Q: The target is thymidylate kinase (dtmk-1) from Caenorhabditis elegans: MATDQKRGLLIVFEGLDRSGKSTQAKRLVESINKKSTESGDASSSPSAVLQAFPDRSSSIGKLIDQYLRKEIDMDEHALHLLFSADRFSKNQMIRDNIAKGIDVICDRYCYSGVAYSLAKGLPEQWVRSSDVGLPKPDAVLFFDVSPEVAAQRGGFGEERLETATIQQKVAAVMPTLRDDAYWKTVNADGDLDSVEKNVFRIYENLDREKPFESLEKI

The starting antibody Fv, with its heavy chain (HC) and light chain (LC) each numbered sequentially, is: VH: QITLKESGPTLVKPTQTLTLTCTVSGFSLSTYGVHWIRQPPGKALEWLGVIYSGGSTDYNAAFMSRLTITKDNSKNQVVLTMNNMDPVDTATYYCARKGYYGWGSYFDYWGQGTLVTVSS VL: DIQMTQSPSSLSASVGDRVTITCKASQDIYDYVAWYQQKPGKAPKLLIYDASNLETGVPDRFSGSGYGTDFTFTISSLQPEDIATYFCQQYDNYPLTFGQGTKLEIK

A model of the two together, with the target as the first chain:
């Protein structure tokens, strides 16, 4: 049965490690759901959900997690395809939430997958092709943090992809993936509260005039 | 270092098509979108449209029926085509680069501009 | 369309004076305002974005403030090289729109 309700938005958070992106993704979902409750929505459904990639709790994501924690090795092409498979395993969930008017906030997406594989030297055409058919985000919020500020934050160096060399190569690749029609660069050098305010302003200004159109594909 | 430069005719007759080229240097069109803005003599600036780094476009509704923006990333060129020119279209035409942060719809670098006069 | 009403339209001041220019938006545009300097015969130059962020390389005598509908641009101590037209621009929604400008002259 057709509905008159606007669809939800697919919003992707991307950025280097220590950019504050994951914290901001959680805060945005909480803010959206808090405002929905305050406006008197009696629905038991959330207005927004968070989806991290890789999803380390899924069957595919557990295998990726073992690689990241240095418990297993695997071919770099195989790893790239596992990251892509992890995203496709959530494809229907994303589409279903969007159709119900629920925003989906992704903490990383195919842009991370492409950037890391290119940083490892995998062929560009091949790397870009595996995610074709995923839903195209309505916006990508790219968290740009200076090296000085990133260095002062914790949680660095424990996993396989957290070396300075890999992070430097990823930092050089990420700008090449940008499309400023739907990528919005967030200055992540500020404190978490000021960045949160900027993120929510970007969210409020996203164009919702497309609720009756199908979500585009990459 | 970062430059934009408009080129094309300075005099156009009514009903003719205007074609202006913006040549950029010091940045990649695959990374930054480019906007076209004009300034009629003695009047405020008017935004015409944009071509984004991925190749999609947005146009000011007042001009969209006669406005096309295209680009060639390998030549570092963005092209404005405006049909059915009228004397009220007399203005200095600028190309400008979208800023990096936020929505990036403010303009951190501008070309020097080119005056286009539309008269019989 | 969002209208940007700028005042004053012209201003004359002495070197060392504090100069203030305002823009009022016809609707809430949060802090999505930029300020430009346009010297005679030259292209606009970005000074401030997001209402208050100083662009790299711009002297700190320039500042901006505001949120919502009312925005202020200030030169704390006017210098001879600041002769120009100054204007605001909103980027909350398309079409992007500009103030009509303030022509600044030095006595």
């Amino acid at each position: 049965m057709a509905t008159d309700q606007k669809r939800g938005l697919l919003i992707v958070f991307e950025g280097l490690d220590r950019s504050g992106k994951s914290t901001q993704a959680k805060r945005l979902v909480e803010s959206i759901n808090k405002k929905s409750t305050e406006s008197g929505d009696a629905s038991s459904s959330p207005s927004a959900v968070l989806q991290a990639f890789p999803d380390r709790s899924s069957s595919i994501g557990k295998l990726i997690d073992q690689y990241l924690r240095k418990e297993i090795d695997m071919d770099e092409h195989a790893l790239h395809l596992l990251f892509s498979a992890d995203r496709f395993s959530k494809n229907q969930m994303i589409r279903d939430n969007i159709a119900k008017g629920i925003d989906v906030i992704c903490d990383r997406y195919c842009y991370s997958g492409v950037a890391y594989s290119l940083a490892k030297g995998l062929p560009e055409q091949w790397v870009r092709s595996s995610d074709v058919g995923l839903p195209k985000p309505d916006a990508v919020l790219f968290f740009d943090v200076s090296p000085e500020v990133a260095a002062q934050r914790g949680g660095f160096g424990e996993e396989r992809l957290e070396t300075a060399t890999i992070q430097q190569k990823v930092a050089a690749v990420m700008p090449t993936l940008r499309d400023d029609a739907y990528w919005k660069t967030v200055n992540a050098d500020g404190d978490l509260d000021s960045v949160e305010k900027n993120v929510f302003r970007i969210y409020e200004n996203l164009d919702r005039e497309k609720p009756f159109e199908s979500l585009e594909k990459i | 270092q970062i430059t934009l430069k408009e080129s094309g005719p300075t005099l156009v007759k009514p009903t003719q098509t205007l074609t202006l080229t913006c040549t950029v240097s010091g940045f990649s069109l695959s990374t930054y979108g480019v906007h076209w803005i004009r300034q009629p003599p003695g009047k405020a600036l008017e935004w015409l449209g944009v071509i984004y780094s991925g190749g999609s476009t947005d146009y000011n509704a007042a001009f969209m029926s006669r406005l096309t923006i295209t680009k060639d990333n390998s030549k570092n060129q963005v092209v404005l085509t405006m049909n059915n020119m009228d004397p009220v279209d007399t203005a200095t035409y600028y190309c400008a680069r979208k800023g990096y942060y936020g929505w990036g719809s403010y303009f951190d670098y501008w070309g020097q501009g080119t005056l286009v006069t539309v008269s019989s | 369309d969002i209208q940007m009403t700028q005042s004053p339209s012209s201003l004359s001041a002495s070197v060392g004076d504090r100069v203030t220019i305002t823009c009022k938006a016809s609707q809430d545009i949060y802090d999505y305002v930029a300020w430009y300097q346009q010297k005679p015969g030259k292209a606009p130059k970005l000074l401030i974005y997001d209402a208050s962020n100083l662009e790299t390389g711009v002297p700190d005598r320039f500042s901006g403030s505001g949120y919502g509908t009312d925005f202020t641009f200030t030169i704390s101590s006017l210098q001879p090289e600041d002769i120009a037209t100054y204007f605001c621009q909103q980027y909350d929604n398309y079409p992007l729109t500009f103030g009509q400008g303030t022509k600044l002259e030095i006595k």

A: Every structure described here, and every gain, loss or lack of change, is a computed estimate rather than a measurement.

Q: What does HC T31S/LC Y30W do?

A: It is predicted to bind worse than the starting design. In CDR-H1, serine keeps threonine's backbone hydrogen bond to target R178. In CDR-L1, LC Y30 only grazes target E204 and N205, whereas tryptophan rests against E204. These contacts do not explain the decline.

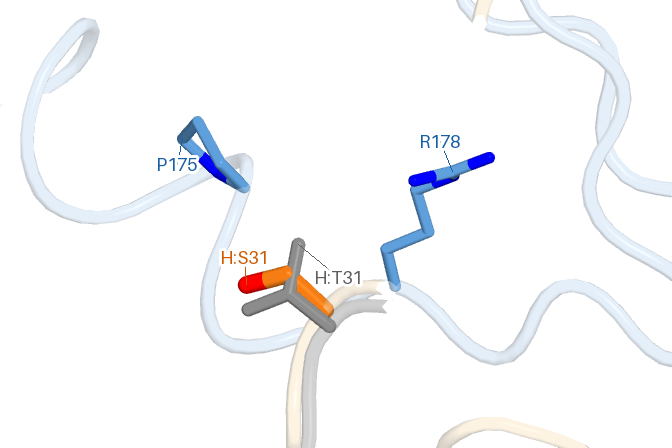
HC T31S beside target P175 and R178, with the old side chain gray, the new one orange and target residues blue. Only one of the repeated predictions is pictured each time, with dashes for its possible hydrogen bonds; the description keeps to bonds found in a majority of the models.

Q: And HC T31N?

A: This substitution is predicted to be deleterious, so the starting design stays. The hydrogen bond to target R178 survives, as it uses the binder's backbone. Asparagine may fit this site less well than the compact threonine.

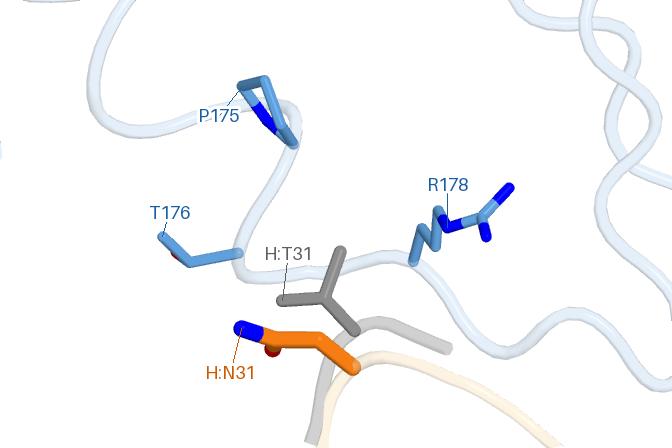
HC T31N with target P175, T176 and R178.

Q: How does HC T31S/LC D31E fare?

A: It is predicted to bind better and becomes the running best. HC S31 trades the backbone bond to target R178 for a hydrogen bond to the backbone of target P175. The longer LC E31 keeps the salt bridge to target R201 and also lies against that residue.

Elsewhere, HC Y100 replaces HC Y101 in bonding to target D144, the HC W103 backbone bonds to target K184, and LC Y30 meets target R208. Neither substitution can take the credit alone.

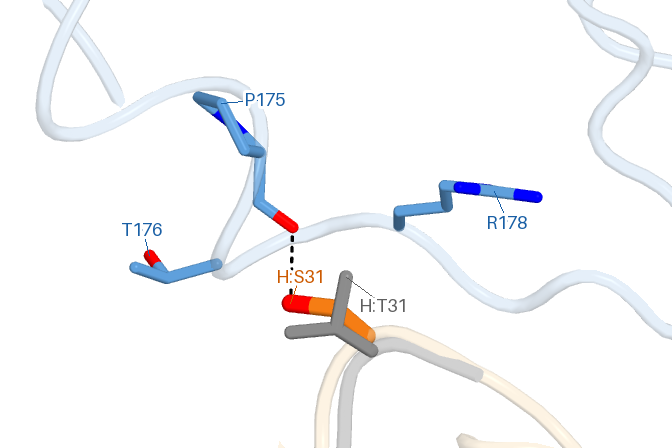
HC T31S with target P175, T176 and R178.

Q: What about LC D28R/E31D?

A: The variant is predicted to bind far worse. Beforehand, LC D28 has no stable contact and LC E31 pairs with target R201; afterwards, the complex cannot be modelled reliably. Aspartate already served at LC 31 in the starting design, which casts suspicion on the charge reversal at LC 28 without isolating it.

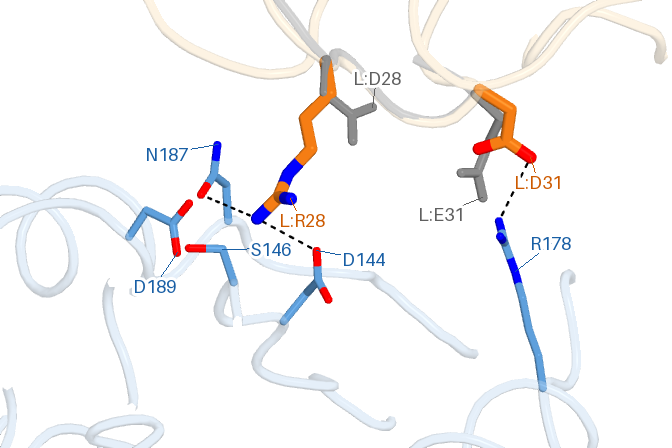
LC D28R/E31D, with the old binder laid onto the new pose, and target D144, S146, R178, N187 and D189.

Q: What happens with HC H35N/LC E31D/LC Y91H?

A: Together they are predicted to be beneficial, and all three carry forward. Aspartate at LC 31 keeps both the packing and the salt bridge with target R201. Neither HC 35 nor LC 91 steadily touches the target before or after, yet HC K98 now settles against target D180. Hydrogen bonds from the HC W103 backbone to target K184 and from LC Y32 to target N205 disappear. HC 35 and LC 91 typically lie where the antibody chains meet, so they may influence how the loops sit.

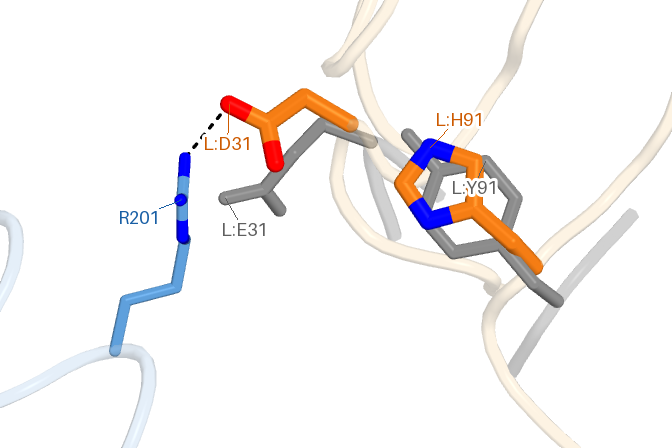
LC E31D/Y91H with target R201.

Q: And HC S30R/HC N35H/LC H91Y?

A: That combination is predicted to be strongly deleterious. Arginine at HC 30 only brushes target R178, as serine did, and the two reverted positions still make no lasting contact. LC Y32 regains its bond to target N205, but packing is lost between HC K98 and target D180 and between HC W103 and target N205. The cause could be the reversions, the positive charge near target R178, or both.

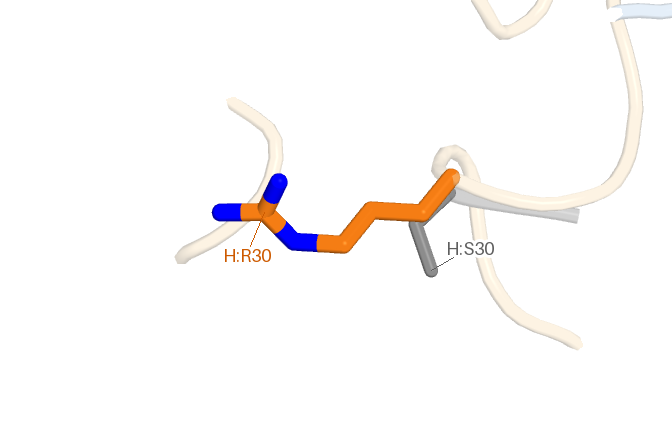
HC S30R, with no target residue near enough to draw.

Q: What comes of HC N35H/HC S53T/LC H91Y?

A: It is predicted to bind far worse. In the running best, HC S53 in CDR-H2 hydrogen-bonds to the backbone of target R178 and D180 and to the D180 side chain. The variant has no dependable pose. Threonine's extra methyl group might crowd this network, although the accompanying reversions prevent a firm assignment.

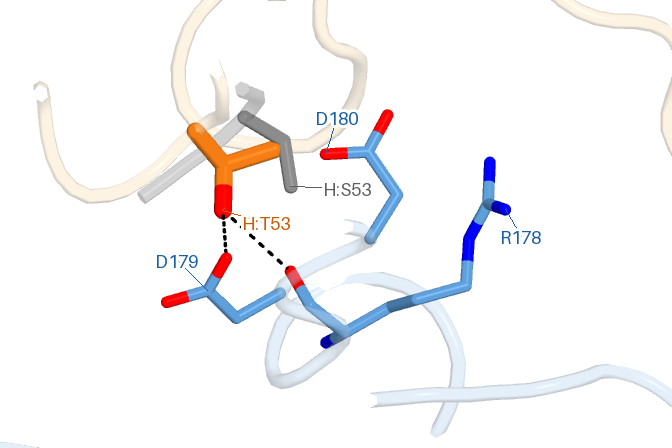
HC S53T with target R178, D179 and D180.

Q: How about HC N35H/HC G99D/LC H91Y?

A: The effect is predicted to be highly deleterious. HC G99 in CDR-H3 skims target R178, while aspartate finds no steady partner. HC K98 leaves target D180 and approaches the like-charged target R178. HC Y100 loses its backbone bond to target T185 and yields target D144 to HC Y101. Replacing a flexible glycine may distort the loop, but the reversions shared with the previous two variants could also be responsible.

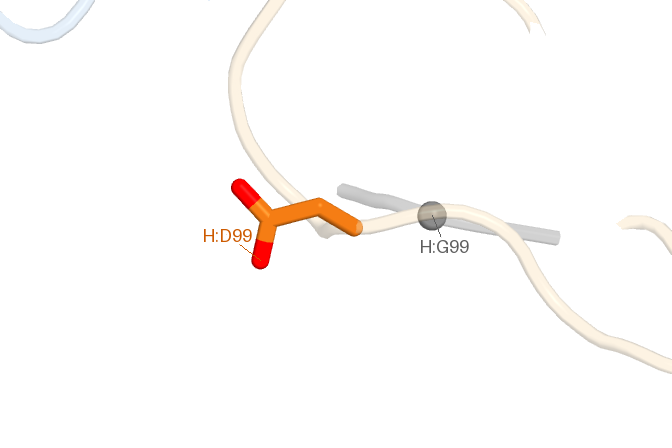
HC G99D, with no target residue close enough to show.

Q: What does HC S105D/LC D50E do?

A: The pair is predicted to be slightly beneficial and gives the new running best. HC 105 in CDR-H3 has no stable target contact as either residue. In CDR-L2, the LC D50 salt bridge to target R201 gives way to a glancing touch from glutamate. HC Y101 takes over packing and hydrogen bonding at target D144 from HC Y100, and HC K98 nears the like-charged target K184. None of this clearly explains the small gain.

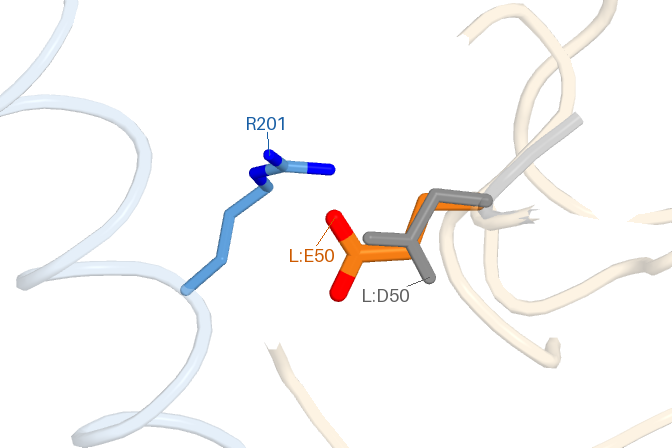
LC D50E with target R201.

Q: And LC S52D?

A: It is predicted to bind worse. Neither residue at this CDR-L2 position engages the target. However, HC S31 and HC K98 lose their hydrogen bonds to the backbone of target P175 and D180, respectively, while HC Y100 returns to target D144. The added charge presumably acts indirectly.

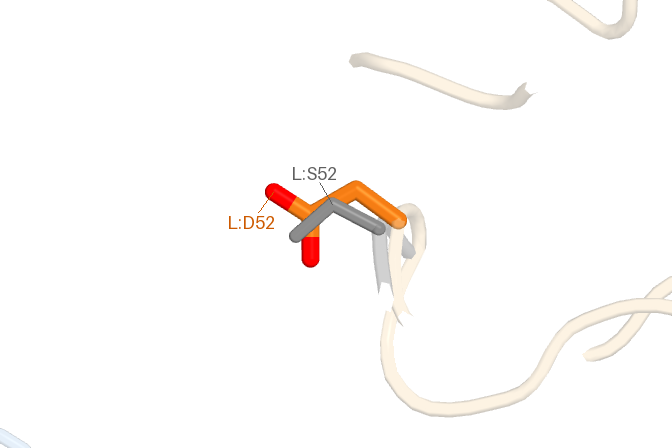
LC S52D, with no target residue within drawing range.

Q: What is the result of LC E50D/N53Y/L96W?

A: This variant is predicted to be neutral, leaving the running best in place. LC 50 gives up its faint contact with target R201, LC Y53 just reaches target N198, and LC 96 in CDR-L3 remains unengaged. HC K98 loses its bond to the target D180 backbone but also moves away from target K184. The larger aromatic side chains appear to add little interface.

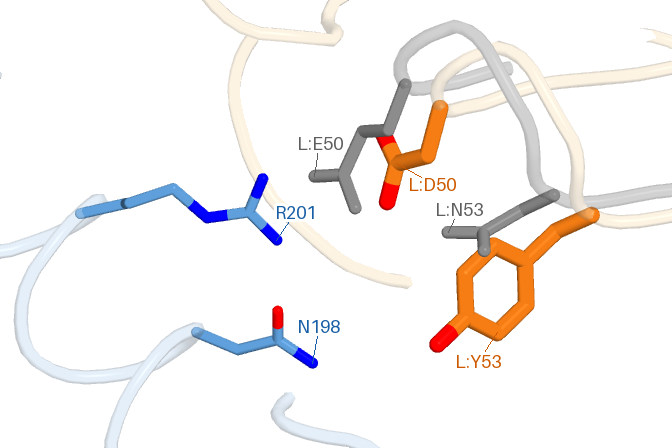
LC E50D/N53Y with target N198 and R201.

Q: How does HC S31T/LC L96W compare?

A: It is predicted to bind about as well and is not kept. Threonine retains serine's hydrogen bonds to target P175 and R178 and adds packing against P175, while LC 96 again has no steady partner. LC Y30 and Y32 close onto target R201. These gains may be offset as HC K98 loses its bond to target D180 and shifts from target K184 toward R178.

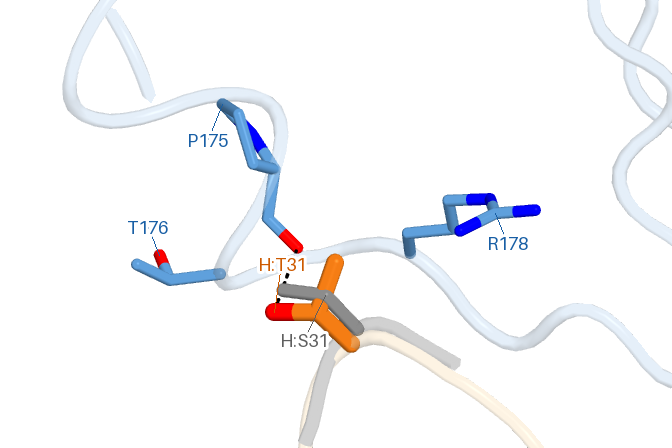
HC S31T with target P175, T176 and R178.

Q: And LC E50D/D92N?

A: The predicted effect is neutral, so neither is carried forward. LC 50 loses its marginal contact with target R201, while LC Y30 gains packing there and a hydrogen bond to target E204. In CDR-L3, LC N92 bonds to target N205 just as aspartate does, suggesting that this contact needs no negative charge.

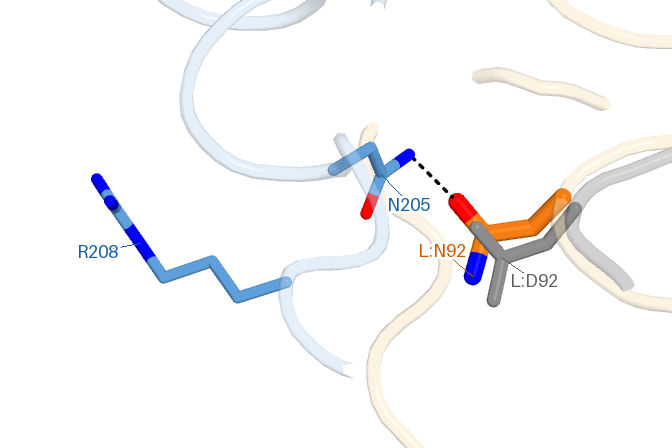
LC D92N with target N205 and R208.

Q: What about HC S31T alone?

A: It is predicted to bind slightly better and becomes the running best. Threonine keeps the backbone bond to target R178, though here it lacks serine's bond to target P175. The framework residue LC Y67 also comes to rest against target R201. Threonine's branched side chain may help steady CDR-H1, and the bond to target P175 seems dispensable.

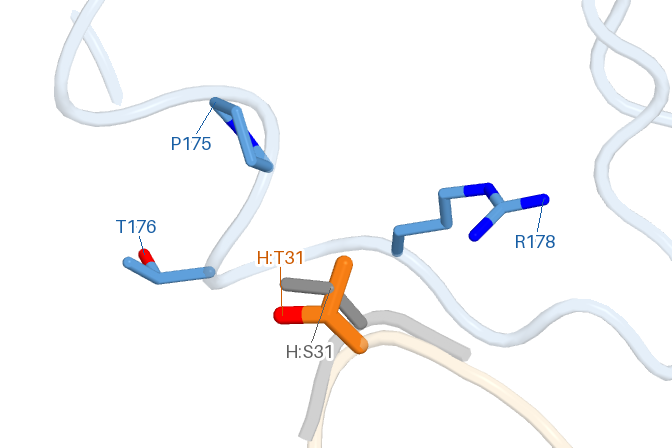
HC S31T beside target P175, T176 and R178.

Q: What happens with HC S53K?

A: The substitution is predicted to be severely deleterious. Serine hydrogen-bonds to target R178 and D180, whereas lysine leaves the binder with no reliable placement. A positive charge might look suited to target D179 and D180, but a long side chain probably cannot fit where the small hydroxyl sits. Crowding would also be consistent with the variant containing HC S53T.

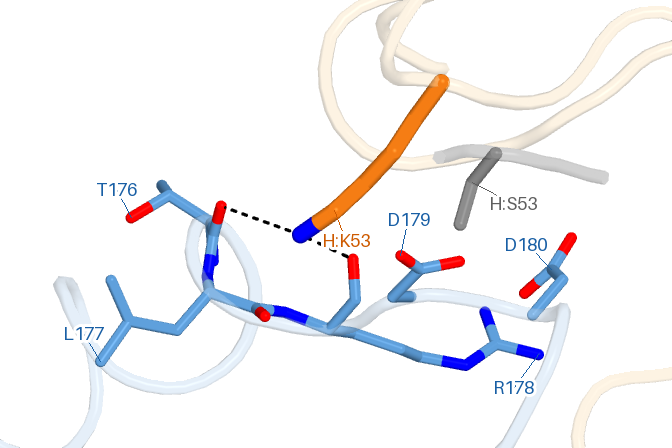
HC S53K with target T176, L177, R178, D179 and D180.

Q: How does LC E50D/L96W fare?

A: It is predicted to be neutral, and the running best stands. Neither position holds a stable target contact before or after. HC K98 loses its bond to target D180 and moves from target K184 toward R178, and HC Y100 loses its backbone bond to target R178. These shifts apparently cost little overall.

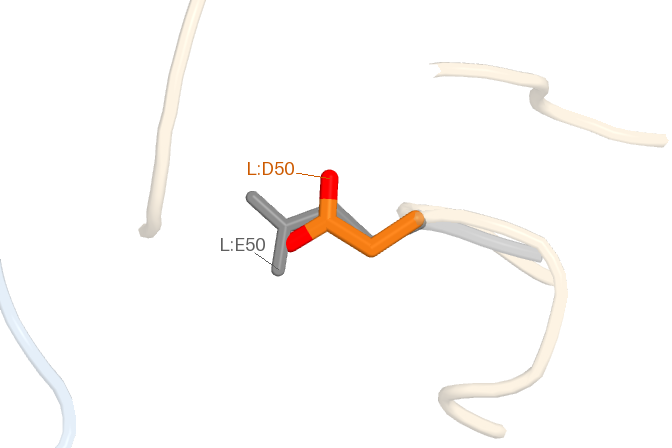
LC E50D, with no target residue near enough to appear.

Q: And HC Y100Q?

A: This variant is predicted to bind far worse. The CDR-H3 tyrosine lies against target R178 and T185 and bonds to both through its backbone. Glutamine offers only a hydrogen bond to target D144. LC Y32 gains contacts with target R201 and N205, and LC E50 forms a salt bridge to target R201 as LC Y67 leaves it, but this does not compensate. The aromatic ring probably both fills the site and positions the loop's backbone.

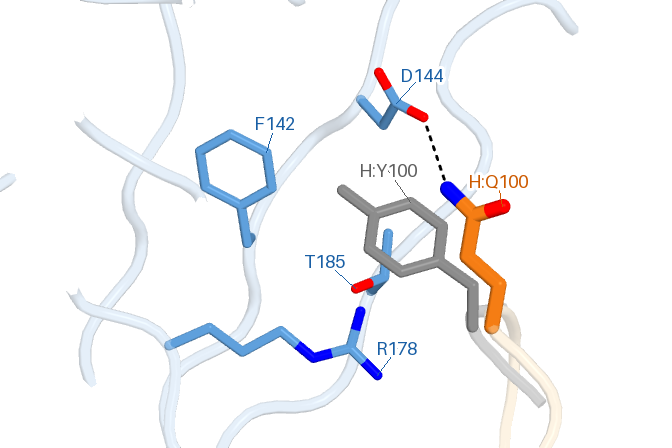
HC Y100Q with target F142, D144, R178 and T185.

Q: Which design is best overall?

A: It is the running best reached with HC S31T alone: VH: QITLKESGPTLVKPTQTLTLTCTVSGFSLSTYGVNWIRQPPGKALEWLGVIYSGGSTDYNAAFMSRLTITKDNSKNQVVLTMNNMDPVDTATYYCARKGYYGWGDYFDYWGQGTLVTVSS VL: DIQMTQSPSSLSASVGDRVTITCKASQDIYDYVAWYQQKPGKAPKLLIYEASNLETGVPDRFSGSGYGTDFTFTISSLQPEDIATYFCQQHDNYPLTFGQGTKLEIK

It is predicted to bind far better than the starting design, with a confidently modelled interface. Position 31 is back to its original residue in both chains, leaving HC H35N/S105D and LC D50E/Y91H as the net substitutions. None steadily contacts the target, so their combined benefit is probably indirect.

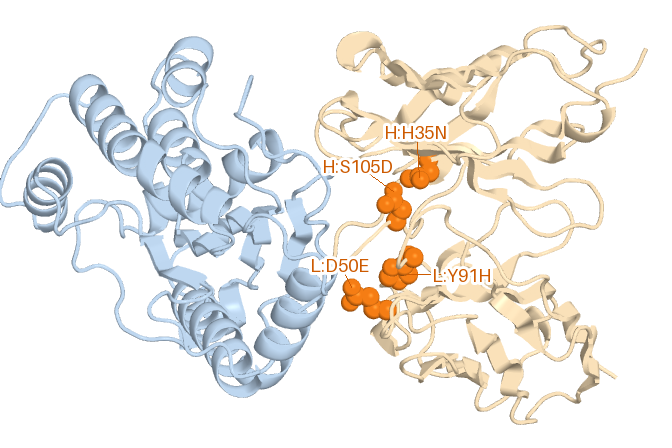
The whole final complex, with the target pale blue, the binder pale orange and side chains that differ from the start as orange spheres.

Q: What does this target want from a binder?

A: The predictions favor close hydrogen bonding to the target loop from R178 to A181. The backbones of HC T31, G33 and G54 bond to target R178, D180 and D179, respectively. HC Y52 and K98 lie against target D180, and HC S53 supplies a small hydroxyl that appears hard to replace.

Along the neighboring target strand, they favor aromatic residues around a glycine. HC Y100 covers target R178 and T185, HC Y101 reaches target D144 and T185 through N187, and HC G102 pairs backbone to backbone with target T185. HC W103 spans target K184, I202, N205 and L206.

On the target helix, R201 suits an acidic residue at LC 31, supported by the rings of LC Y30 and Y67, while target N205 accepts either aspartate or asparagine at LC 92.

The predictions argue against lysine at HC 53, glutamine at HC 100, asparagine at HC 31 and aspartate at LC 52. HC S30R, S53T and G99D and LC D28R are suspect, though seen only in combinations, and extra bulk at LC 96 brings no evident gain. They favor keeping HC N35 and LC H91 together, since every variant reverting that pair, always alongside another substitution, is predicted to bind far worse.